Researcher: The target is a plasmid stabilization system protein from the Chryseobacterium group, possibly one domain of it: MAYKIVLSPKAEIEISDAFYYYSRFSKSAAKSFKKQLSDSYRKIRQNPFFEKKYYNVRILPFSKYPYIILFRVDETAKKVFVLSVFCTHQNPEKYP

The starting binder is a nanobody, numbered sequentially rather than by an antibody scheme: QVQLVETGGGLVQAGGSLRLSCATSGFFVRASESGWYRQAPGKERELVASISAYGDIKYADSVKGRFTISRDNAKNTISLEMNSLKPDDTAVYYCNIKSIAEFDQSNWGQGTQVTVSS

Structure prediction before any mutation:
Amino acid sequence: MAYKIVLSPKAEIEISDAFYYYSRFSKSAAKSFKKQLSDSYRKIRQNPFFEKKYYNVRILPFSKYPYIILFRVDETAKKVFVLSVFCTHQNPEKYP
Amino acid sequence: QVQLVETGGGLVQAGGSLRLSCATSGFFVRASESGWYRQAPGKERELVASISAYGDIKYADSVKGRFTISRDNAKNTISLEMNSLKPDDTAVYYCNIKSIAEFDQSNWGQGTQVTVSS
Repeated sequence: MAYKIVLSPKAEIEISDAFYYYSRFSKSAAKSFKKQLSDSYRKIRQNPFFEKKYYNVRILPFSKYPYIILFRVDETAKKVFVLSVFCTHQNPEKYP
Repeated sequence: QVQLVETGGGLVQAGGSLRLSCATSGFFVRASESGWYRQAPGKERELVASISAYGDIKYADSVKGRFTISRDNAKNTISLEMNSLKPDDTAVYYCNIKSIAEFDQSNWGQGTQVTVSS
């Protein structure tokens, strides 16, 4: 039985901002970002027990884009709580 | 917590016009697939018009040339301009939004009644 993904408000905002950021460059870039997000969700839903970063928080990085999914697994409820989808520090627009 | 609020429904004479609006909160229309659906009594809910997250627009054949869907990213709203209305357009109209973040999960408004009299 596949896990259900539940997004935090922070993750929803972060994903929407990332999609919009890439859509300003091209439709193709936005499609590629969405495809990687969808592929990552599919993997997590099928088997969410990816490498823990600390405590019960697990990570799954995107392969093409500098984004990482942070999430927790609730085995009893069959849910995955996506805590954040954030850009790694290779995005210089966020530095002074 | 997603909230969808439709406005602009009402009673109108055949040949008239209405503009429906859907105000959204909790996520962004600029990163969503958005659409208008309708359900007449005794019929299944059907797609009227949609805008993909990439800006691609679709219309049901029965409304092409008469209805125009639009999206306002700054106001986080979706609109449906309905012209040349016919009695067959009488239905409850629903706003539907699928954020790319929520992976195929539909969010529905409560619906607004559109009644077209002859």

Where is the site?

Modeller: On a mostly helical target surface, with acidic Glu12 and Asp17, hydrophobic Ile15, Phe19 and Tyr41, and several lysines. Every structure and effect on binding here is computed, not measured.

Researcher: Each trial builds on the best design so far. How should Phe28 to Ile with Asp56 to Glu affect complex formation?

Modeller: It is predicted to be disfavoured, so both are dropped. In CDR1, Phe28 rests against target Ile13 and Ser16, while the smaller Ile reaches only Ser16. Either acid at CDR2 position 56 pairs with target Lys27. Binder Ser99 also loses its hydrogen bond to target Glu12. Neither replacement can be blamed alone.

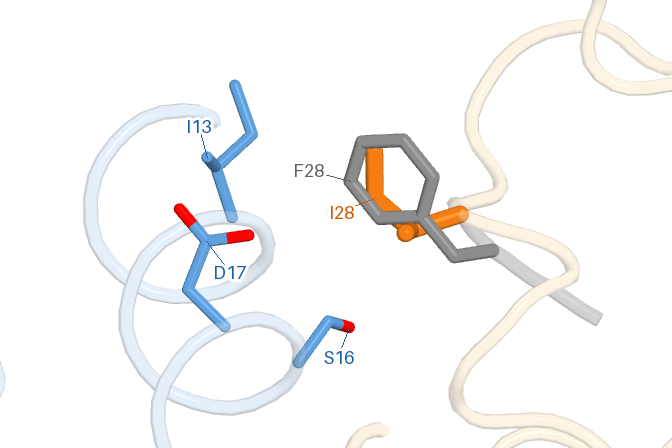
Phe28 to Ile, with the old side chain gray, the new one orange, and target Ile13, Ser16 and Asp17 blue. The close-ups each come from a single predicted structure, whose polar contacts are dashed; the discussion ignores those that don't recur across predictions.

Researcher: What is the expected affinity change for Arg30 to Met with Asp56 to Glu?

Modeller: A large predicted decrease, so the starting design stays. Arg30 in CDR1 forms a salt bridge with target Asp17 and lies against Tyr20. Neutral Met cannot make that bridge, which may matter, but the variant cannot be placed reliably.

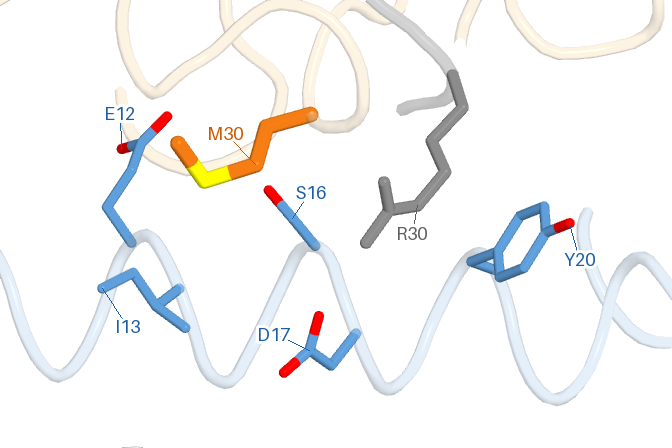
Arg30 to Met, overlaid on the earlier pose, near target Asp17 and Tyr20.

Researcher: Would Ala53 to Met make a stronger or weaker binder?

Modeller: Neither; it is predicted to be comparable and is not kept. In CDR2, Ala53 touches target Phe19. Met also reaches Lys34, and binder Ile100 gains target Phe33 and Leu37, but binder Ser99 loses its hydrogen bond, perhaps offsetting this.

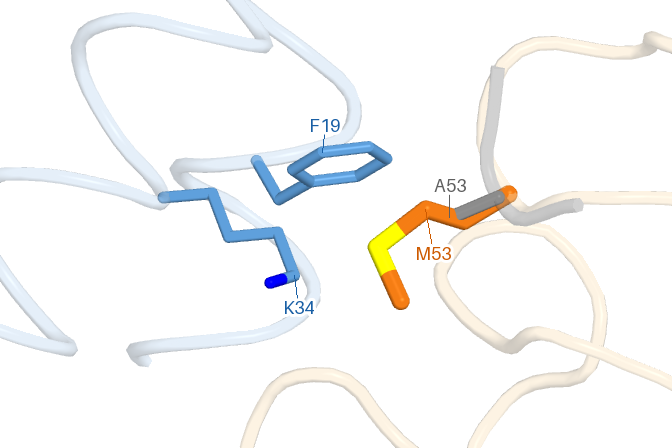
Ala53 to Met beside target Phe19 and Lys34.

Researcher: Is Glu102 to Arg beneficial, detrimental or neutral?

Modeller: Beneficial in the prediction, and carried forward. Glu102 in CDR3 puts a negative charge near target Glu12, whereas Arg forms a salt bridge with it. Turning repulsion into attraction probably explains the gain.

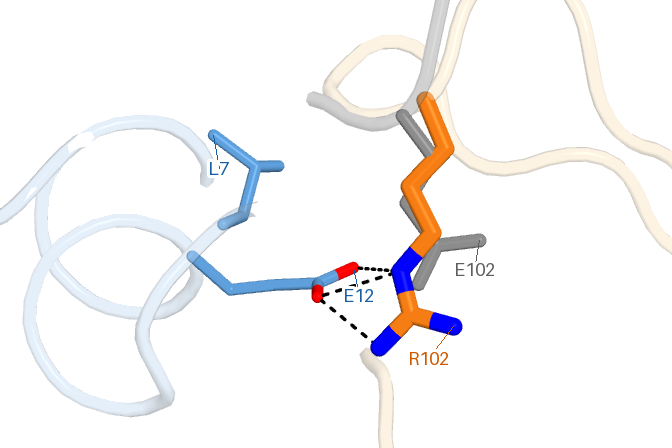
Glu102 to Arg beside target Leu7 and Glu12.

Researcher: Would the nanobody bind better or worse after Phe103 to Leu?

Modeller: Neither; predicted binding is similar, so Phe stays. This CDR3 ring meets target Tyr41 and Arg45. Leu keeps only Tyr41, apparently enough hydrophobic contact in this design.

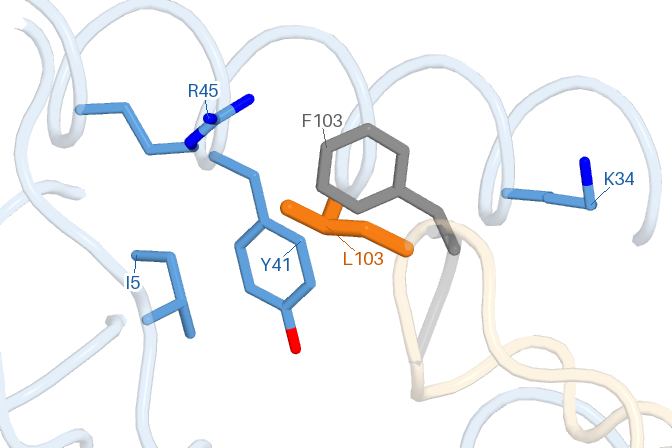
Phe103 to Leu near target Tyr41 and Arg45.

Researcher: Predict the effect of Ala31 to Val on complex formation.

Modeller: It is predicted to be disfavoured, and Ala stays. Ala31 in CDR1 sits against target Ser16 and Phe19. Val adds Tyr20, and binder Phe103 gains target Ser38. Added contacts do not explain a loss, though a branched side chain may fit poorly against the helix.

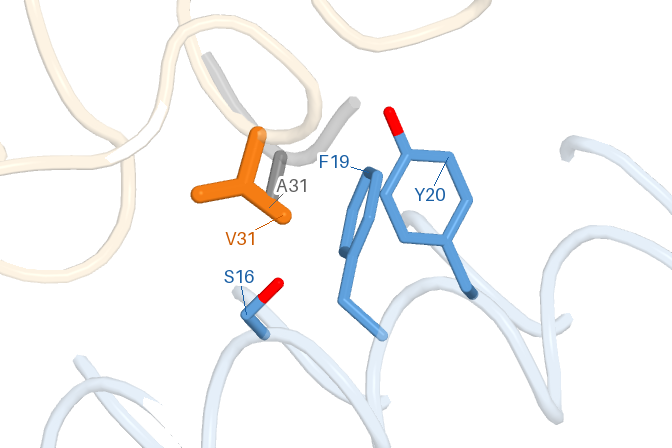
Ala31 to Val beside target Ser16, Phe19 and Tyr20.

Researcher: What affinity change is expected from Ala53 to Met with Gln105 to Glu?

Modeller: A predicted increase, so both join Arg102 in the best design so far. Met again adds target Lys34 to its Phe19 contact. Binder Ile100 gains target Ile15 and Leu37, while binder Phe103 trades target Arg45 for Lys34. Neither Gln nor Glu at CDR3 position 105 makes lasting contact. Met alone made little difference on an earlier design, so the credit cannot be divided.

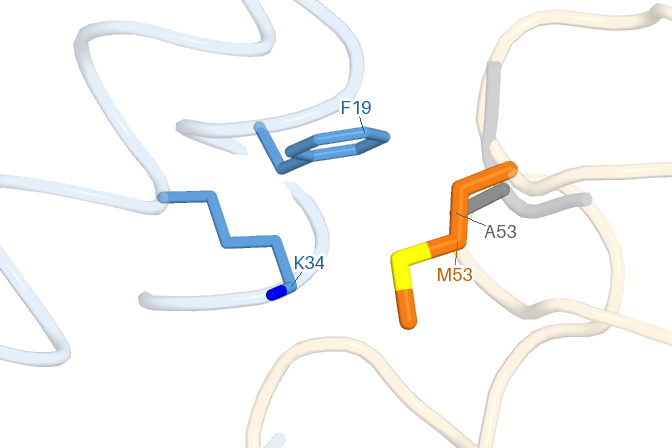
Ala53 to Met with target Phe19 and Lys34.

Researcher: Stronger or weaker with Tyr54 to Glu?

Modeller: Much weaker, by prediction, and not kept. Tyr54 in CDR2 spreads across target Phe19, Lys27, Ala30 and Lys31. Glu retains only Lys27, and binder Phe103 loses target Lys34. Despite its lysines, this patch seems to reward a broad ring over a negative charge.

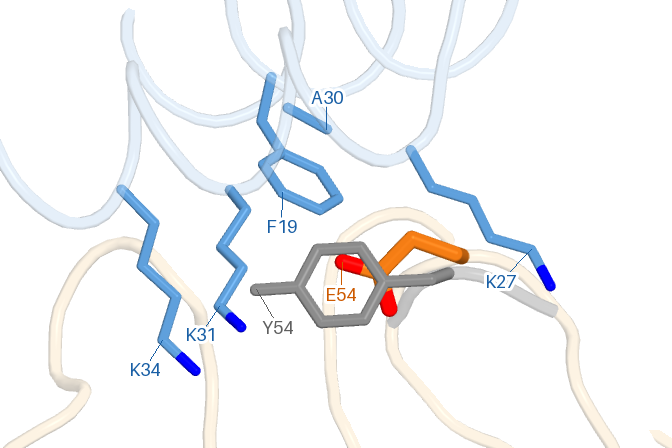
Tyr54 to Glu among target Phe19, Lys27, Ala30 and Lys31.

Researcher: Choose a label for Tyr54 to Leu: beneficial, detrimental or neutral.

Modeller: Detrimental, as modelled, so Tyr stays. Leu keeps target Phe19, Lys27 and Lys31 but misses Ala30. It probably preserves more nonpolar packing than Glu while lacking the ring's reach.

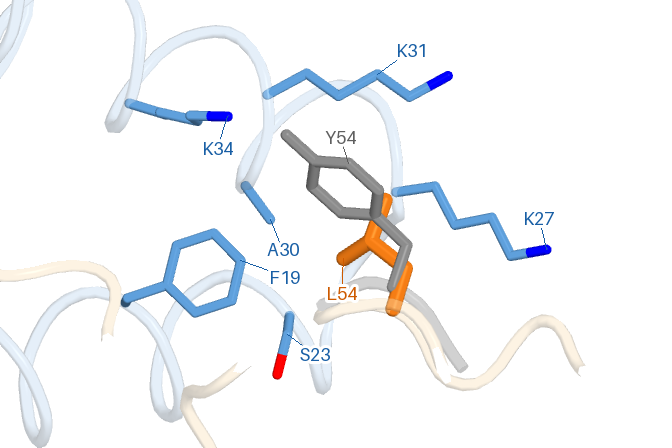
Tyr54 to Leu among target Phe19, Lys27, Ala30 and Lys31.

Researcher: Better or worse binding after Ala31 to Pro with Ala101 to Pro?

Modeller: Far worse, the prediction says, so both alanines remain. Ala31 touches target Ser16. Ala101 in CDR3 nestles against target Glu12 and Ile15, its backbone hydrogen-bonded to Tyr41. Proline restricts the backbone and removes its amide hydrogen, so either loop might be distorted, but no trustworthy pose emerges to check.

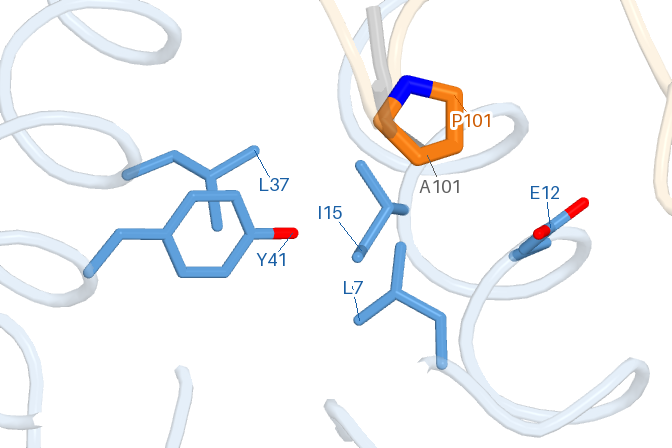
Ala101 to Pro near target Glu12, Ile15 and Tyr41.

Researcher: How should complex formation respond to Ala31 to Asp with Ile100 to Thr?

Modeller: It is predicted to be strongly disfavoured; neither is kept. Ile100 in CDR3 contacts target Ile15, Phe19, Lys34 and Leu37, and Thr loses Leu37. Asp31 adds target Phe19 to Ser16. Binder Arg30 gains a hydrogen bond to target Ser16, while binder Ala101 loses target Glu12. Both replacements put polar groups against hydrophobic surface, and either could be costly.

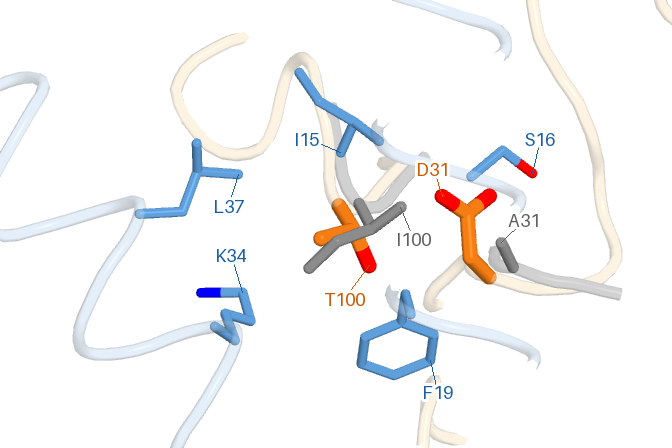
Ile100 to Thr and Ala31 to Asp near target Ile15, Ser16, Phe19 and Leu37.

Researcher: What is the expected affinity change for Ser99 to Arg?

Modeller: A computed increase, and it is carried forward. At this CDR3 position, a hydrogen bond to target Glu12 becomes a salt bridge. That apparently outweighs losing the bridge between binder Asp104 and target Arg45.

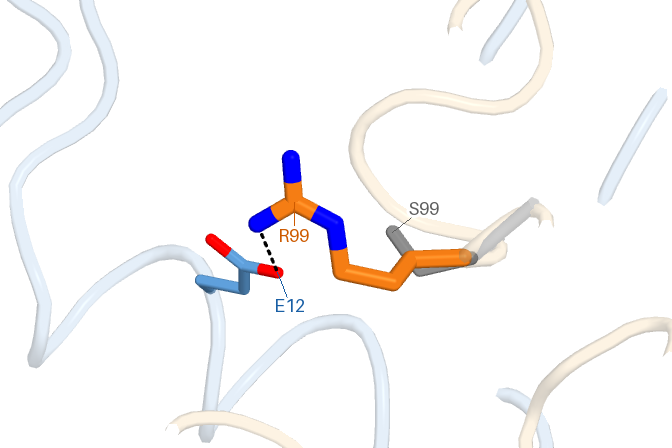
Ser99 to Arg beside target Glu12.

Researcher: Would Arg102 to Trp give a stronger or weaker binder?

Modeller: Much weaker, as predicted, so Arg stays. With Arg99 pairing with target Glu12, Arg102 now lies against target Leu7. Trp adds target Ile5 and Tyr41, and binder Asp104 bridges to target Lys34, but binder Ile100 loses target Ile15. The bulk may unsettle the loop, or the positive charge may still matter.

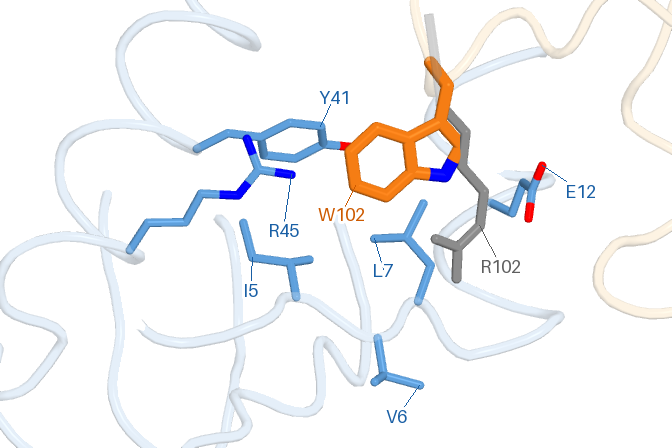
Arg102 to Trp near target Ile5, Leu7, Glu12 and Tyr41.

Researcher: Which label fits Ala101 to Met: beneficial, detrimental or neutral?

Modeller: Strongly detrimental in the prediction, and dropped. Met meets target Leu37, Ser38 and Tyr41, giving up Glu12, Ile15 and the backbone hydrogen bond. Binder Ile100 loses target Ser16, and both it and binder Phe103 lose target Leu37. The longer side chain probably cannot fit where Ala sits.

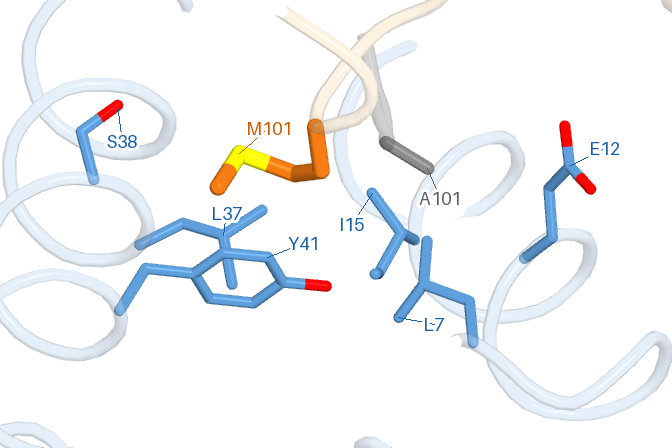
Ala101 to Met among target Glu12, Ile15, Leu37, Ser38 and Tyr41.

Researcher: With Arg99 in place, is binding better or worse after Tyr54 to Leu?

Modeller: Worse again, by prediction, so Tyr remains. Leu once more keeps the other contacts but loses target Ala30, suggesting that the CDR3 change leaves this patch's preference intact.

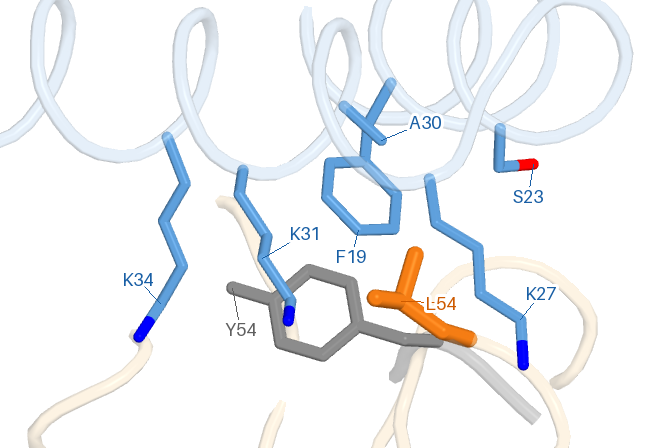
Tyr54 to Leu beside target Phe19, Lys27, Ala30 and Lys31.

Researcher: Predict what Ala31 to Leu does to complex formation.

Modeller: It is predicted to be strongly disfavoured, and Ala stays. Leu meets target Glu12 and Ile13 instead of Ser16, and the nanobody shifts. Binder Arg30 loses target Asp17 and Tyr20, and binder Met53 loses target Lys34, although binder Tyr54 and Arg102 gain target Tyr20 and Tyr41, respectively. Together with Val, this suggests there is little room here.

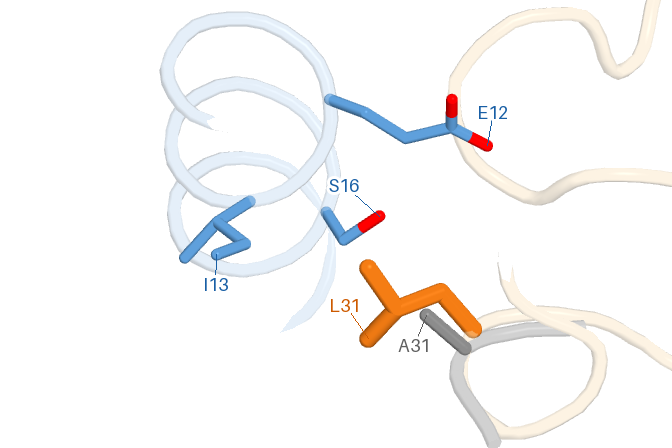
Ala31 to Leu, with the old binder overlaid on the new pose, near target Glu12, Ile13 and Ser16.

Researcher: What affinity change is expected for Ile100 to Leu with Phe103 to Leu?

Modeller: A large predicted decrease; neither is kept. Leu100 retains target Ile15, Phe19, Lys34 and Leu37 but loses Ser16. Phe103 now spans target Lys34, Leu37, Ser38 and Tyr41, whereas Leu only grazes Ser38. That lost packing may matter, but Leu103 was tolerated earlier, and this trial does not separate the replacements.

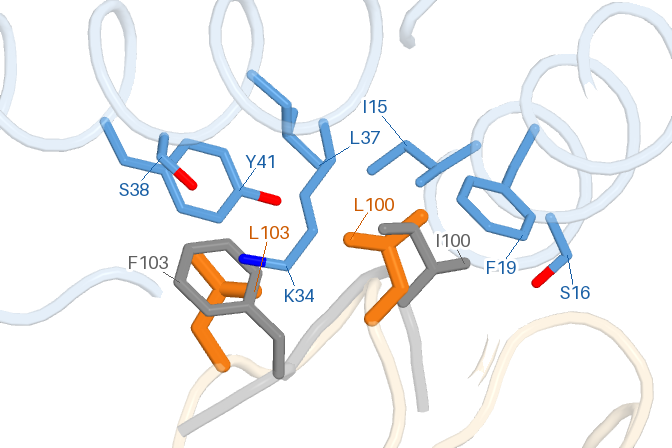
Ile100 to Leu and Phe103 to Leu near target Ser16, Lys34, Leu37, Ser38 and Tyr41.

Researcher: Which design is best overall?

Modeller: The one carrying Ala53 to Met, Ser99 to Arg, Glu102 to Arg and Gln105 to Glu. It has a confidently modelled interface and is predicted to bind far better than the start: QVQLVETGGGLVQAGGSLRLSCATSGFFVRASESGWYRQAPGKERELVASISMYGDIKYADSVKGRFTISRDNAKNTISLEMNSLKPDDTAVYYCNIKRIARFDESNWGQGTQVTVSS

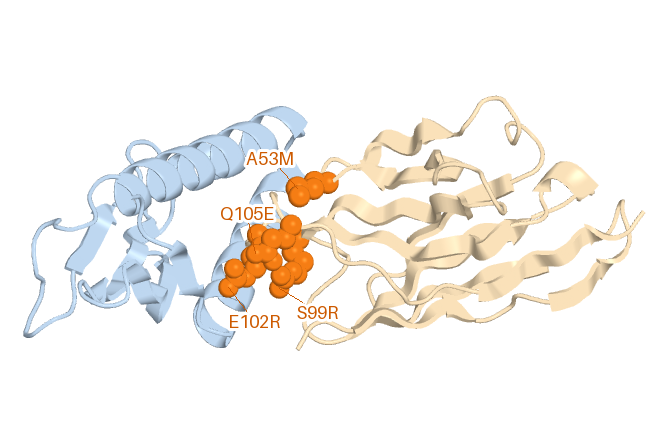
The final complex, with the target pale blue, the binder pale orange and the changed side chains as orange spheres.

Researcher: What does this target want from a binder?

Modeller: The predictions favour positive charge near target Glu12, supplied by Arg99 and Arg102, alongside salt bridges from binder Arg30 to target Asp17 and binder Asp56 to target Lys27. They favour hydrophobic cover across the helices from the binder's Tyr54 ring, Ile100 and Phe103, with Met53 showing a gain only in a design that also has Glu105 and Arg102.

They also favour small alanines at binder positions 31 and 101. Avoid bulk at those two positions, Glu or Leu at 54, and Glu or Trp at 102. Be wary of prolines at 31 and 101 or polar residues at 31 and 100, though these appear only in pairs. Extra contacts alone do not ensure better predicted binding.